# Side-chain swaps in a nanobody against a bacterial DUF488 protein

The target was a bacterial protein containing a DUF488 domain, and the sequence used may represent just one domain of it. The site lay across loops, neighbouring helices and a strand, presenting both hydrophobic and charged side chains.

Target sequence: MIRIKRVYEAPAPDDGPRFLVDRLWPRGLKKEELQLAGWLKEVAPSDALRHWFGHDSAKWEEFCQRYYAELETNSVAWQPLLDMARRQSITLLCSAHDKEHNNAVALRLFLESRIDDGH

Starting nanobody, 124 residues: EVQLVESGGGLVQPGGSLRLSCAASGRIFDILSMGWYRQAPGKGRELVAGIMGEVNLIGYADSVKGRFTISRDNAKNTLYLQMNSLRPEDTAVYYCAFQIIRDPDDPGDTEDYWGQGTLVTVSS

Here is the predicted structure of the unmutated complex.
């Protein structure tokens, strides 16, 4: 199971390993408050893509297409995360306000499609 | 500050092996990630193997899986890349890189450090 939480939501015991998947550190939070298994900056969308998207949900479909293209050229960053998600629950953390159209949701969809393909 | 020095490159025949080392010196606080990149002539720099996060997630590029092994020695602050079954396509300058949190009170303040590179040539 791959969960998504905002960085401001309380940790829970069944979160499993918790990974920050934003390129930027959330303002006002210390490392101890997030209880991270890792900050995976390399799996986050590029700065150019993030700026272009600008949290504009009208761009969501194209954002996913562009983000998946970035992920396909950087499997080193996400393959070990996929391998862990096959064995246990994990939680992806993001700071975005839109709970439906953010990079963590896109990343989960990307990873889940690869789990469902049997690999 | 932080300095990364690669070693272990050289000329090897196809099917051969090399072990690259990356010694880190200087004041190191928190390491976010460590990796080996390579750049062949006329091509961009690509990440071939990395260690990421507190739980040490290890990833490999598809082109090197099963042939290369990344590892680290925390006591020596040294990153390694064992390269087996080398092919001419592996010919490149190999760089190590560390991402470091510079200030433990401001985790967003990160810095990337790169070595000078070590040449690996795979040729008959």
């Amino acid at each position: 199971m791959i969960r998504i939480k905002r960085v401001y939501e309380a940790p829970a015991p069944d979160d499993g390993p918790r990974f920050l998947v934003d390129r930027l550190w959330p303002r006002g939070l210390k490392k101890e408050e997030l209880q991270l298994a890792g900050w995976l900056k390399e799996v986050a969308p590029s700065d150019a893509l993030r700026h272009w998207f600008g949290h504009d949900s009208a761009k969501w479909e194209e954002f996913c297409q562009r983000y998946y293209a970035e992920l396909e050229t950087n499997s080193v960053a996400w393959q070990p995360l996929l391998d862990m998600a096959r064995r246990q629950s994990i939680t992806l953390l993001c700071s975005a306000h839109d709970k439906e159209h953010n990079n963590a949701v896109a990343l989960r969809l990307f990873l889940e499609s690869r789990i469902d393909d049997g690999h | 500050e932080v300095q990364l020095v690669e070693s272990g490159g050289g000329l090897v025949q196809p099917g051969g092996s090399l072990r690259l080392s990356c010694a880190a010196s200087g004041r190191i606080f928190d390491i976010l990630s460590m990796g080996w990149y390579r750049q062949a002539p006329g091509k961009g720099r690509e990440l071939v193997a990395g260690i990421m996060g507190e739980v040490n997630l290890i990833g490999y590029a598809d082109s090197v899986k099963g042939r290369f092994t990344i590892s680290r020695d925390n006591a020596k602050n040294t990153l390694y890349l064992q390269m087996n079954s080398l092919r001419p396509e592996d010919t490149a300058v190999y760089y190590c890189a560390f991402q470091i949190i510079r200030d433990p009170d401001d985790p967003g303040d990160t810095e990337d450090y790169w070595g000078q590179g070590t040449l690996v040539t795979v040729s008959s």

Residues are numbered sequentially along each chain, not by an antibody scheme. All structures and effects on binding described here came from computation, not experiment. Each mutant was built on the best design so far, the incumbent, and compared with it.

## L32G and P107Q

The binder's Leu32, in CDR1, rested on the target's Trp39, while Pro107, in CDR3, lay against the target's Trp25 and Lys31. Swapping them for glycine and glutamine lowered predicted affinity. Gly32 held no lasting contact, and Gln107 only grazed the target's Trp25 and Leu29. Lost hydrophobic packing probably mattered, though the cost could not be divided between the swaps.

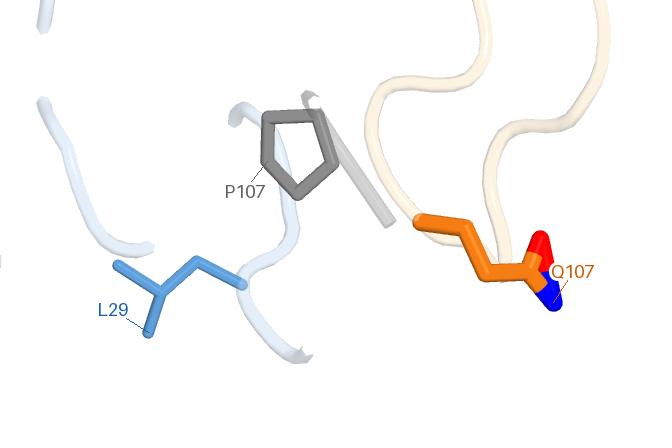
P107Q near the target's Leu29, with the old binder laid onto the new pose; in close-ups, old side chains are gray, new ones orange and target residues blue. Only one of the repeated predictions is pictured each time, with dashes for its possible hydrogen bonds; only those that persist from model to model count as bonds in the text.

## L32F

Here the binder's Leu32, with its contact to the target's Trp39, became phenylalanine. The mutant scored below the incumbent. The ring reached the target's Trp25 and Lys31 as well as Trp39, but the binder's Thr110 lost its hydrogen bond to Lys41. Despite new contacts elsewhere, the larger side chain may have disturbed the fit of its neighbours.

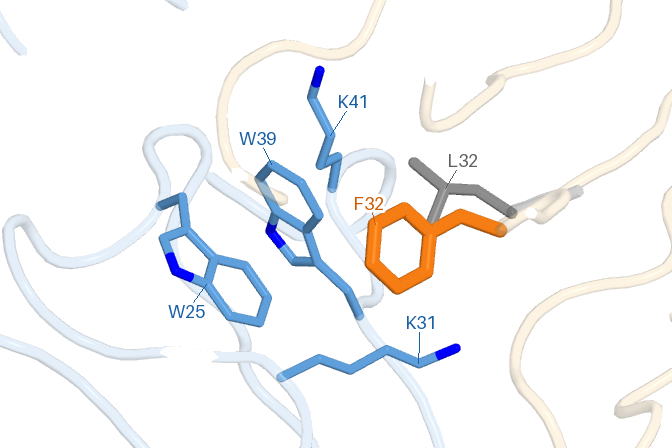
L32F with the target's Trp25, Lys31, Trp39 and Lys41.

## G53A and V55L

In CDR2, Gly53 brushed the target's Ala37 and Gly38, while Val55 touched Phe19 and Ala37 and shared a backbone hydrogen bond with the latter. Enlarging both was predicted to destabilize the complex. Leu55 kept the packing, but the binder's residues 54 and 55 both lost their backbone bonds to Ala37. Extra bulk at either swapped position may have shifted the loop.

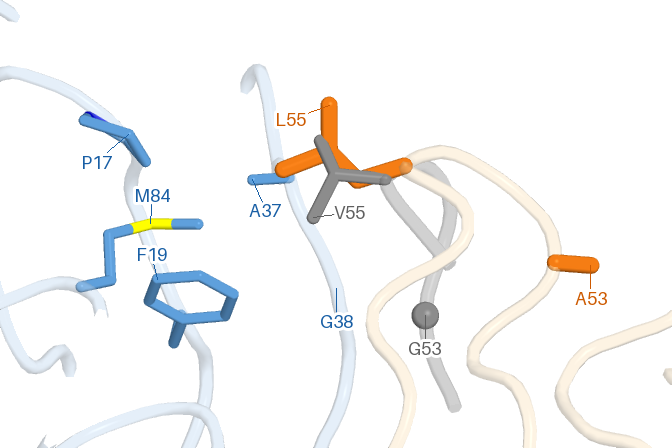
G53A and V55L with the target's Pro17, Phe19, Ala37, Gly38 and Met84.

## L57F

Leu57, also in CDR2, sat against the target's Phe19, Leu40 and Pro80. With phenylalanine there, predicted affinity decreased. The ring additionally reached Leu81 and Met84, but the binder's Val55 lost both its Phe19 contact and its backbone bond to Ala37. Fitting a ring into this hydrophobic patch apparently came at the expense of the adjacent loop.

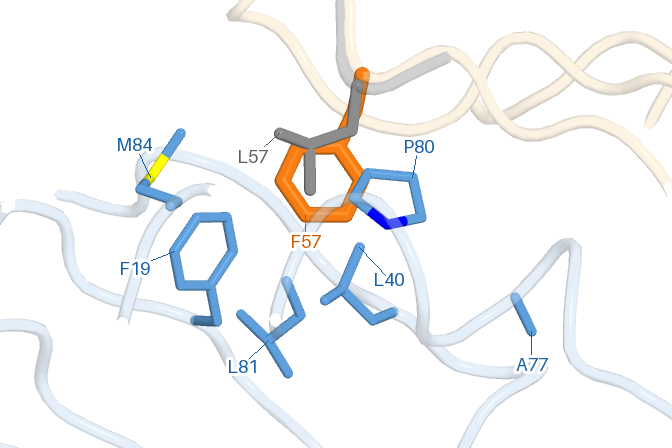
L57F among the target's Phe19, Leu40, Ala77, Pro80, Leu81 and Met84.

## G108W

Gly108 in CDR3 made only glancing contact with the target's Trp25 and Trp39. Tryptophan in its place was expected to reduce affinity. It leaned on Trp25 and Arg27, while the binder's Pro107 came away from Lys31. Glycine allows backbone angles that other residues resist, so the swap may have strained the loop.

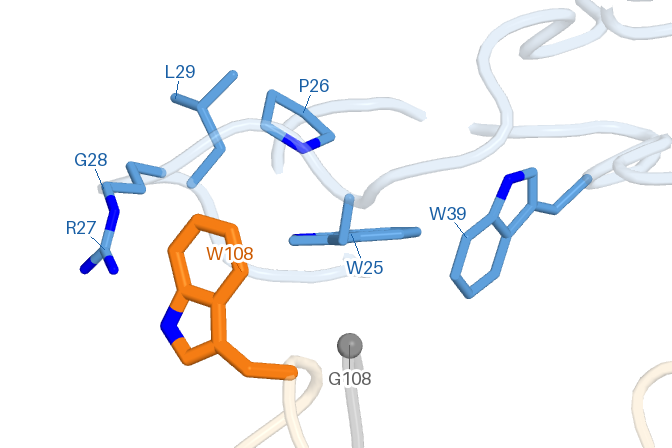
G108W with the target's Trp25, Pro26, Arg27, Gly28, Leu29 and Trp39.

## Q99E

The binder's Gln99, in CDR3, lightly touched the target's Lys41 and Glu42. Changing it to glutamate left predicted affinity about the same, and the starting design stayed the incumbent. Glu99 formed a salt bridge with Lys41 but also sat near the negative Glu42, so attraction and repulsion plausibly cancelled.

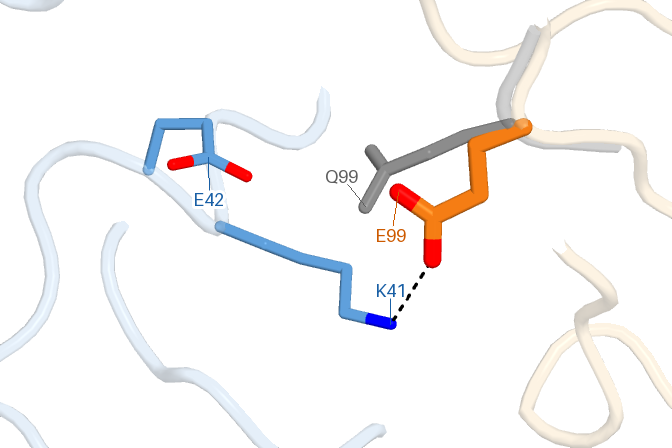
Q99E beside the target's Lys41 and Glu42.

## M52K

Met52 in CDR2 lay on the target's Ala77. The lysine mutant scored far below the incumbent. Lys52 contacted the target's Leu40 and Glu42 instead, without forming a salt bridge. Partly burying a charge strips away its water, and that uncompensated cost may explain the large drop.

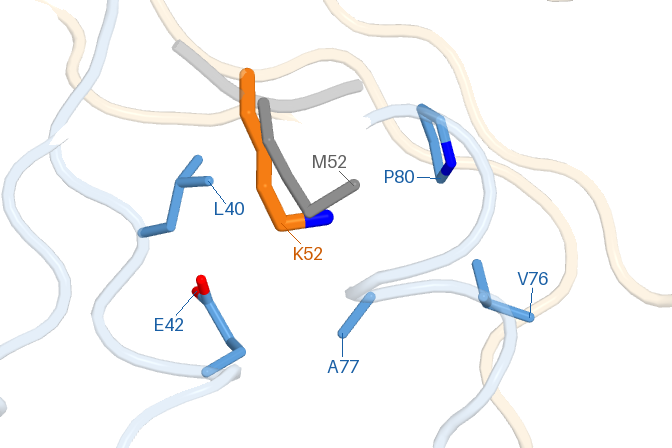
M52K with the target's Leu40, Glu42, Val76, Ala77 and Pro80.

## D30W

The binder's Asp30, in CDR1, formed a salt bridge with the target's Lys31. Swapping it for tryptophan increased predicted affinity, and this mutant became the incumbent. Trp30 nestled against the target's Trp25, Lys31, Leu36 and Trp39, and the binder's Phe29 also gained contact with Lys31. Covering this aromatic and aliphatic surface evidently outweighed the losses, which included the Asp30 and Glu54 salt bridges and Val55's backbone bond.

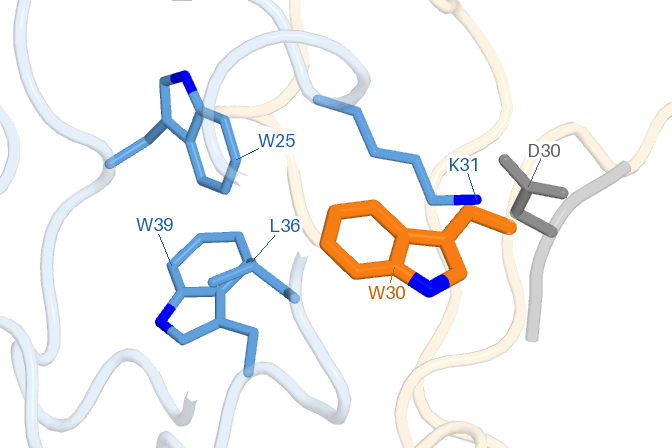
D30W among the target's Trp25, Lys31, Leu36 and Trp39.

## F29R

The binder's Phe29, now resting on the target's Lys31, was changed to arginine. Predicted affinity hardly moved, and the swap was not kept. Arg29 found no stable partner, while the binder's Glu54 salt bridge and Val55 backbone bond returned. Either the ring contributed little or those recoveries offset its loss.

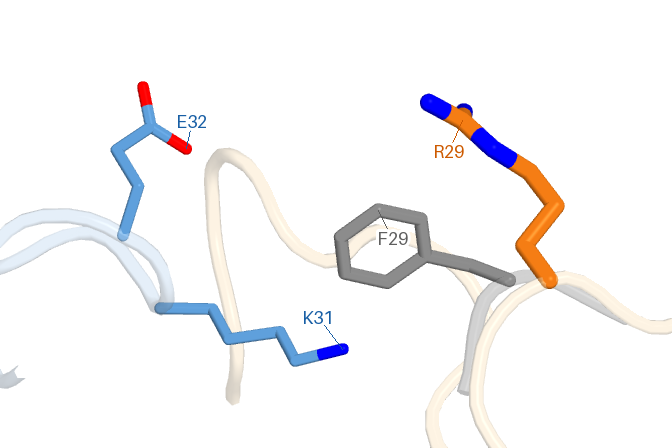
F29R near the target's Lys31 and Glu32.

## M52Q and N56G

In the incumbent's CDR2, Met52 touched the target's Leu40 and Ala77, whereas Asn56 had no consistent contact. Glutamine and glycine at these positions were together predicted to stabilize the complex, and both were carried forward.

Gln52 stayed against Leu40 and hydrogen-bonded to the backbone of Ala77; Gly56 remained out of contact. The binder's Glu54 salt bridge and Val55 backbone bond were restored, and its Gln99 bonded to Glu42. A neutral amide with a partner may suit position 52 better than lysine did, and glycine may have relaxed the turn, but neither swap was tested alone.

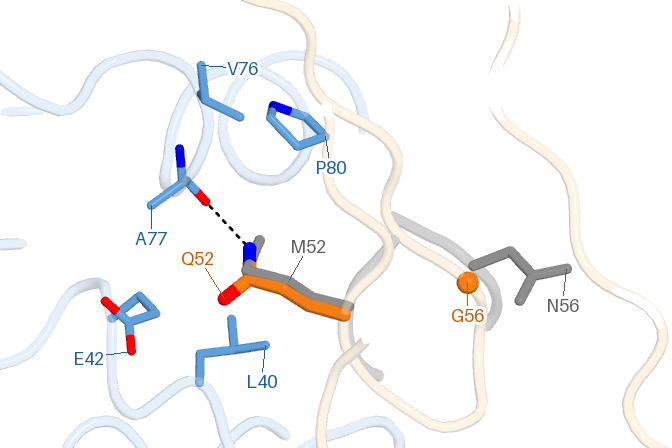
M52Q and N56G with the target's Leu40, Glu42, Val76, Ala77 and Pro80.

## G53Y

The binder's Gly53, which skimmed the target's Ala37 and Gly38, became tyrosine. Predicted affinity was far lower. Tyr53 made no lasting contact, and the damage appeared in CDR1, where Trp30 lost the target's Leu36 and Trp39, and Phe29 lost Lys31. This position probably had too little room for a side chain, which would also fit the earlier alanine mutant.

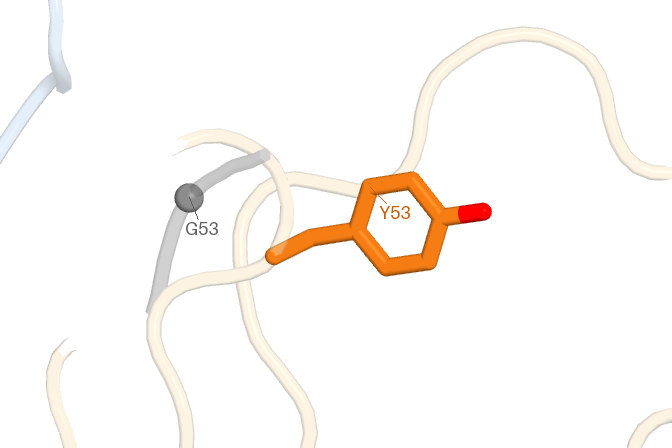
G53Y, with the old binder laid onto the new pose and no target residue close enough to be drawn.

## Q52I and L57W

The binder's Gln52 touched the target's Leu40 and bonded to Ala77, while Leu57 by now contacted Phe19, Leu40, Pro80, Leu81 and Met84. With isoleucine and tryptophan swapped in, the mutant scored far below the incumbent. No reliable pose emerged, so contacts could not explain the result. Isoleucine cannot make the side-chain hydrogen bond and tryptophan might overfill the patch, but either explanation remained conjecture.

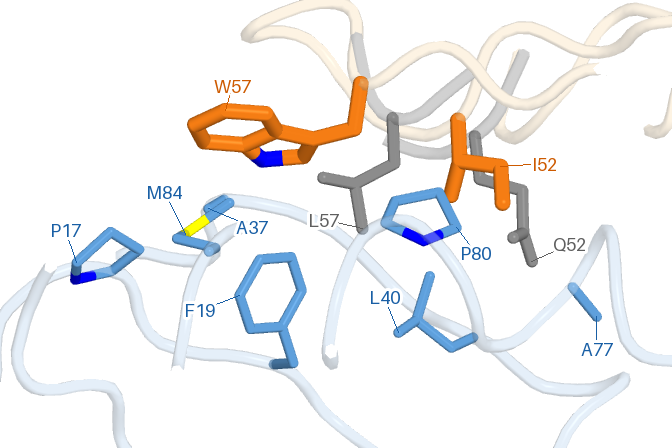
Q52I and L57W with the target's Pro17, Phe19, Ala37, Leu40, Ala77, Pro80 and Met84.

## V55L

The binder's Val55 touched the target's Phe19, Ala37 and Met84 and held its backbone bond to Ala37. Leucine, this time as the only swap, was expected to reduce affinity. It exchanged Phe19 for Pro17 and lost the backbone bond, while the binder's Glu54 lost its salt bridge. That backbone bond vanished in both Leu55 mutants, suggesting that the shorter valine let the loop sit closer.

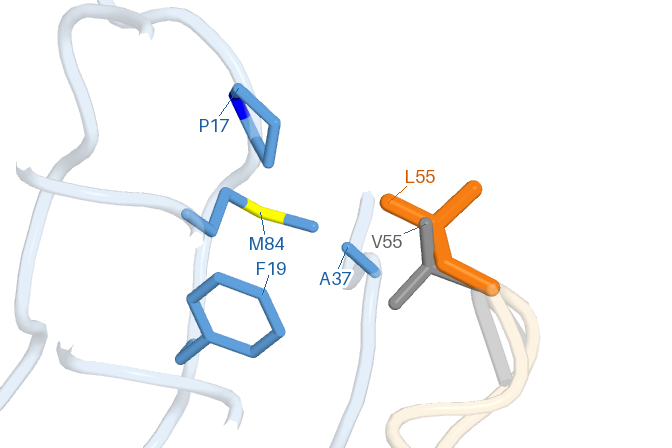
V55L with the target's Pro17, Phe19, Ala37 and Met84.

## L32Y and L57A

This mutant put tyrosine in place of the binder's Leu32, on the target's Trp39, and alanine in place of Leu57, in the patch around Phe19 and Leu40. Predicted affinity decreased sharply. The binding pose was too uncertain to interpret. A ring at 32 had already fared poorly, and alanine would leave the patch largely uncovered, so either or both could have been responsible.

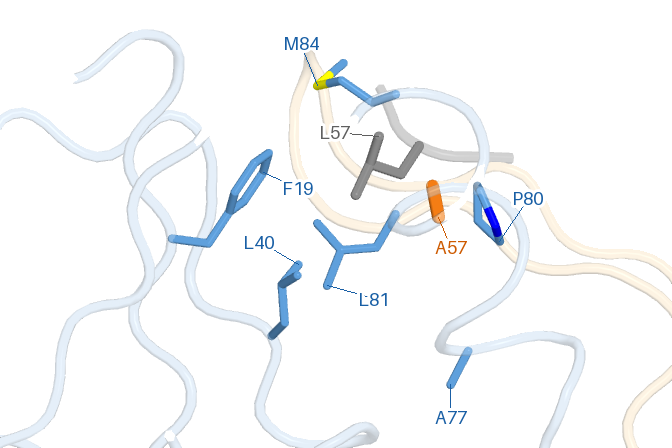
L57A, with the mutant laid onto the earlier design's pose, among the target's Phe19, Leu40, Ala77, Pro80, Leu81 and Met84.

## G50M

Gly50 in CDR2 made only slight contact with the target's Val76. Methionine there was expected to enhance affinity, and the mutant became the new incumbent. Met50 settled against Val76 and Ala77 with no contacts lost elsewhere. Its flexible, nonpolar chain probably filled an existing gap beside the target helix.

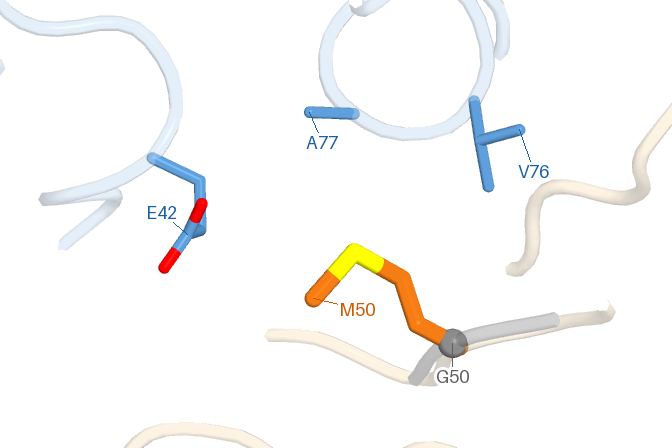
G50M with the target's Glu42, Val76 and Ala77.

## E54Y

The binder's Glu54, in CDR2, made a salt bridge with the target's Lys31 and a backbone hydrogen bond with Ala37. Tyrosine was predicted to destabilize the complex. The backbone bond survived, but the ring gained no packing to replace the salt bridge, suggesting that the negative charge was useful here.

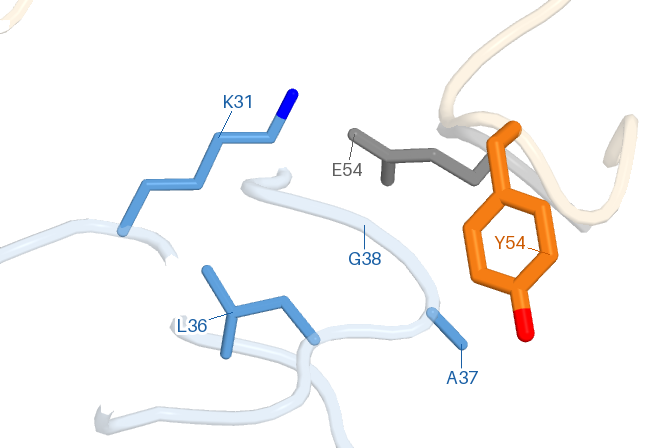
E54Y with the target's Lys31, Leu36, Ala37 and Gly38.

## L32V

The binder's Leu32, now touching the target's Trp39 and Lys41, was shortened to valine. The mutant scored about level with the incumbent and was not adopted. Val32 kept only the Trp39 contact, while the binder's Asp109 gained a salt bridge with Lys41. A modest aliphatic side chain seemed sufficient at this position.

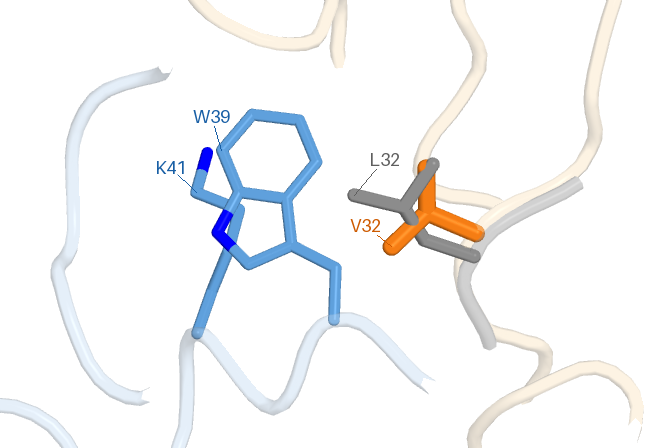
L32V beside the target's Trp39 and Lys41.

## The design carrying D30W, G50M, M52Q and N56G

The best design overall held these four swaps. It scored far above the starting nanobody, and its interface was modelled with confidence.

Final sequence: EVQLVESGGGLVQPGGSLRLSCAASGRIFWILSMGWYRQAPGKGRELVAMIQGEVGLIGYADSVKGRFTISRDNAKNTLYLQMNSLRPEDTAVYYCAFQIIRDPDDPGDTEDYWGQGTLVTVSS

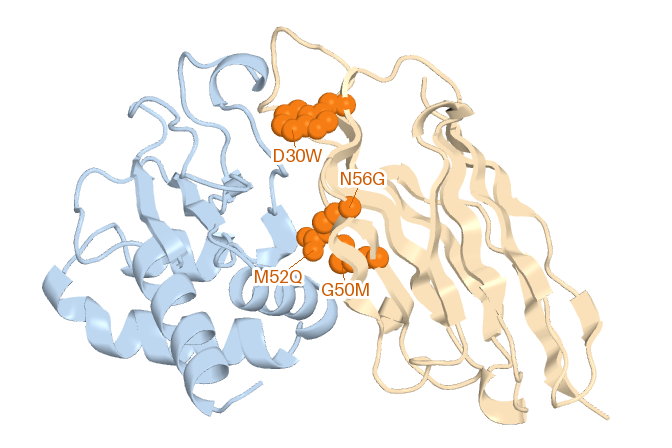
The whole final complex, with the target pale blue, the binder pale orange and side chains that differ from the start shown as orange spheres.

## What this target wants from a binder

The predictions favored covering the target's hydrophobic surfaces with side chains of the right size. Tryptophan at binder position 30 suited the surface formed by Trp25, Lys31, Leu36 and Trp39, while leucine or valine sufficed at 32. Leucine at 57 suited the patch around Phe19 and Leu40, with valine at 55 beside it. Methionine at 50 joined the framework's Leu47 on the target's Val76.

The favored polar contacts were the binder's Glu54 salt bridge to Lys31 and the backbone bonds from positions 54 and 55 to Ala37. Glutamine at 52, bonded to Ala77, was favored together with glycine at 56. CDR3 added packing on the target's Trp25 and Trp39 and polar contacts with Lys30, Lys41 and Glu42.

The predictions argued against replacing the binder's glycines at 53 and 108 with bulky residues, and against rings at 32, 54 or 57, leucine at 55 and lysine at 52. A new contact was not enough by itself: larger side chains often reached more of the target while displacing their neighbours, and a salt bridge beside a like charge brought no predicted gain.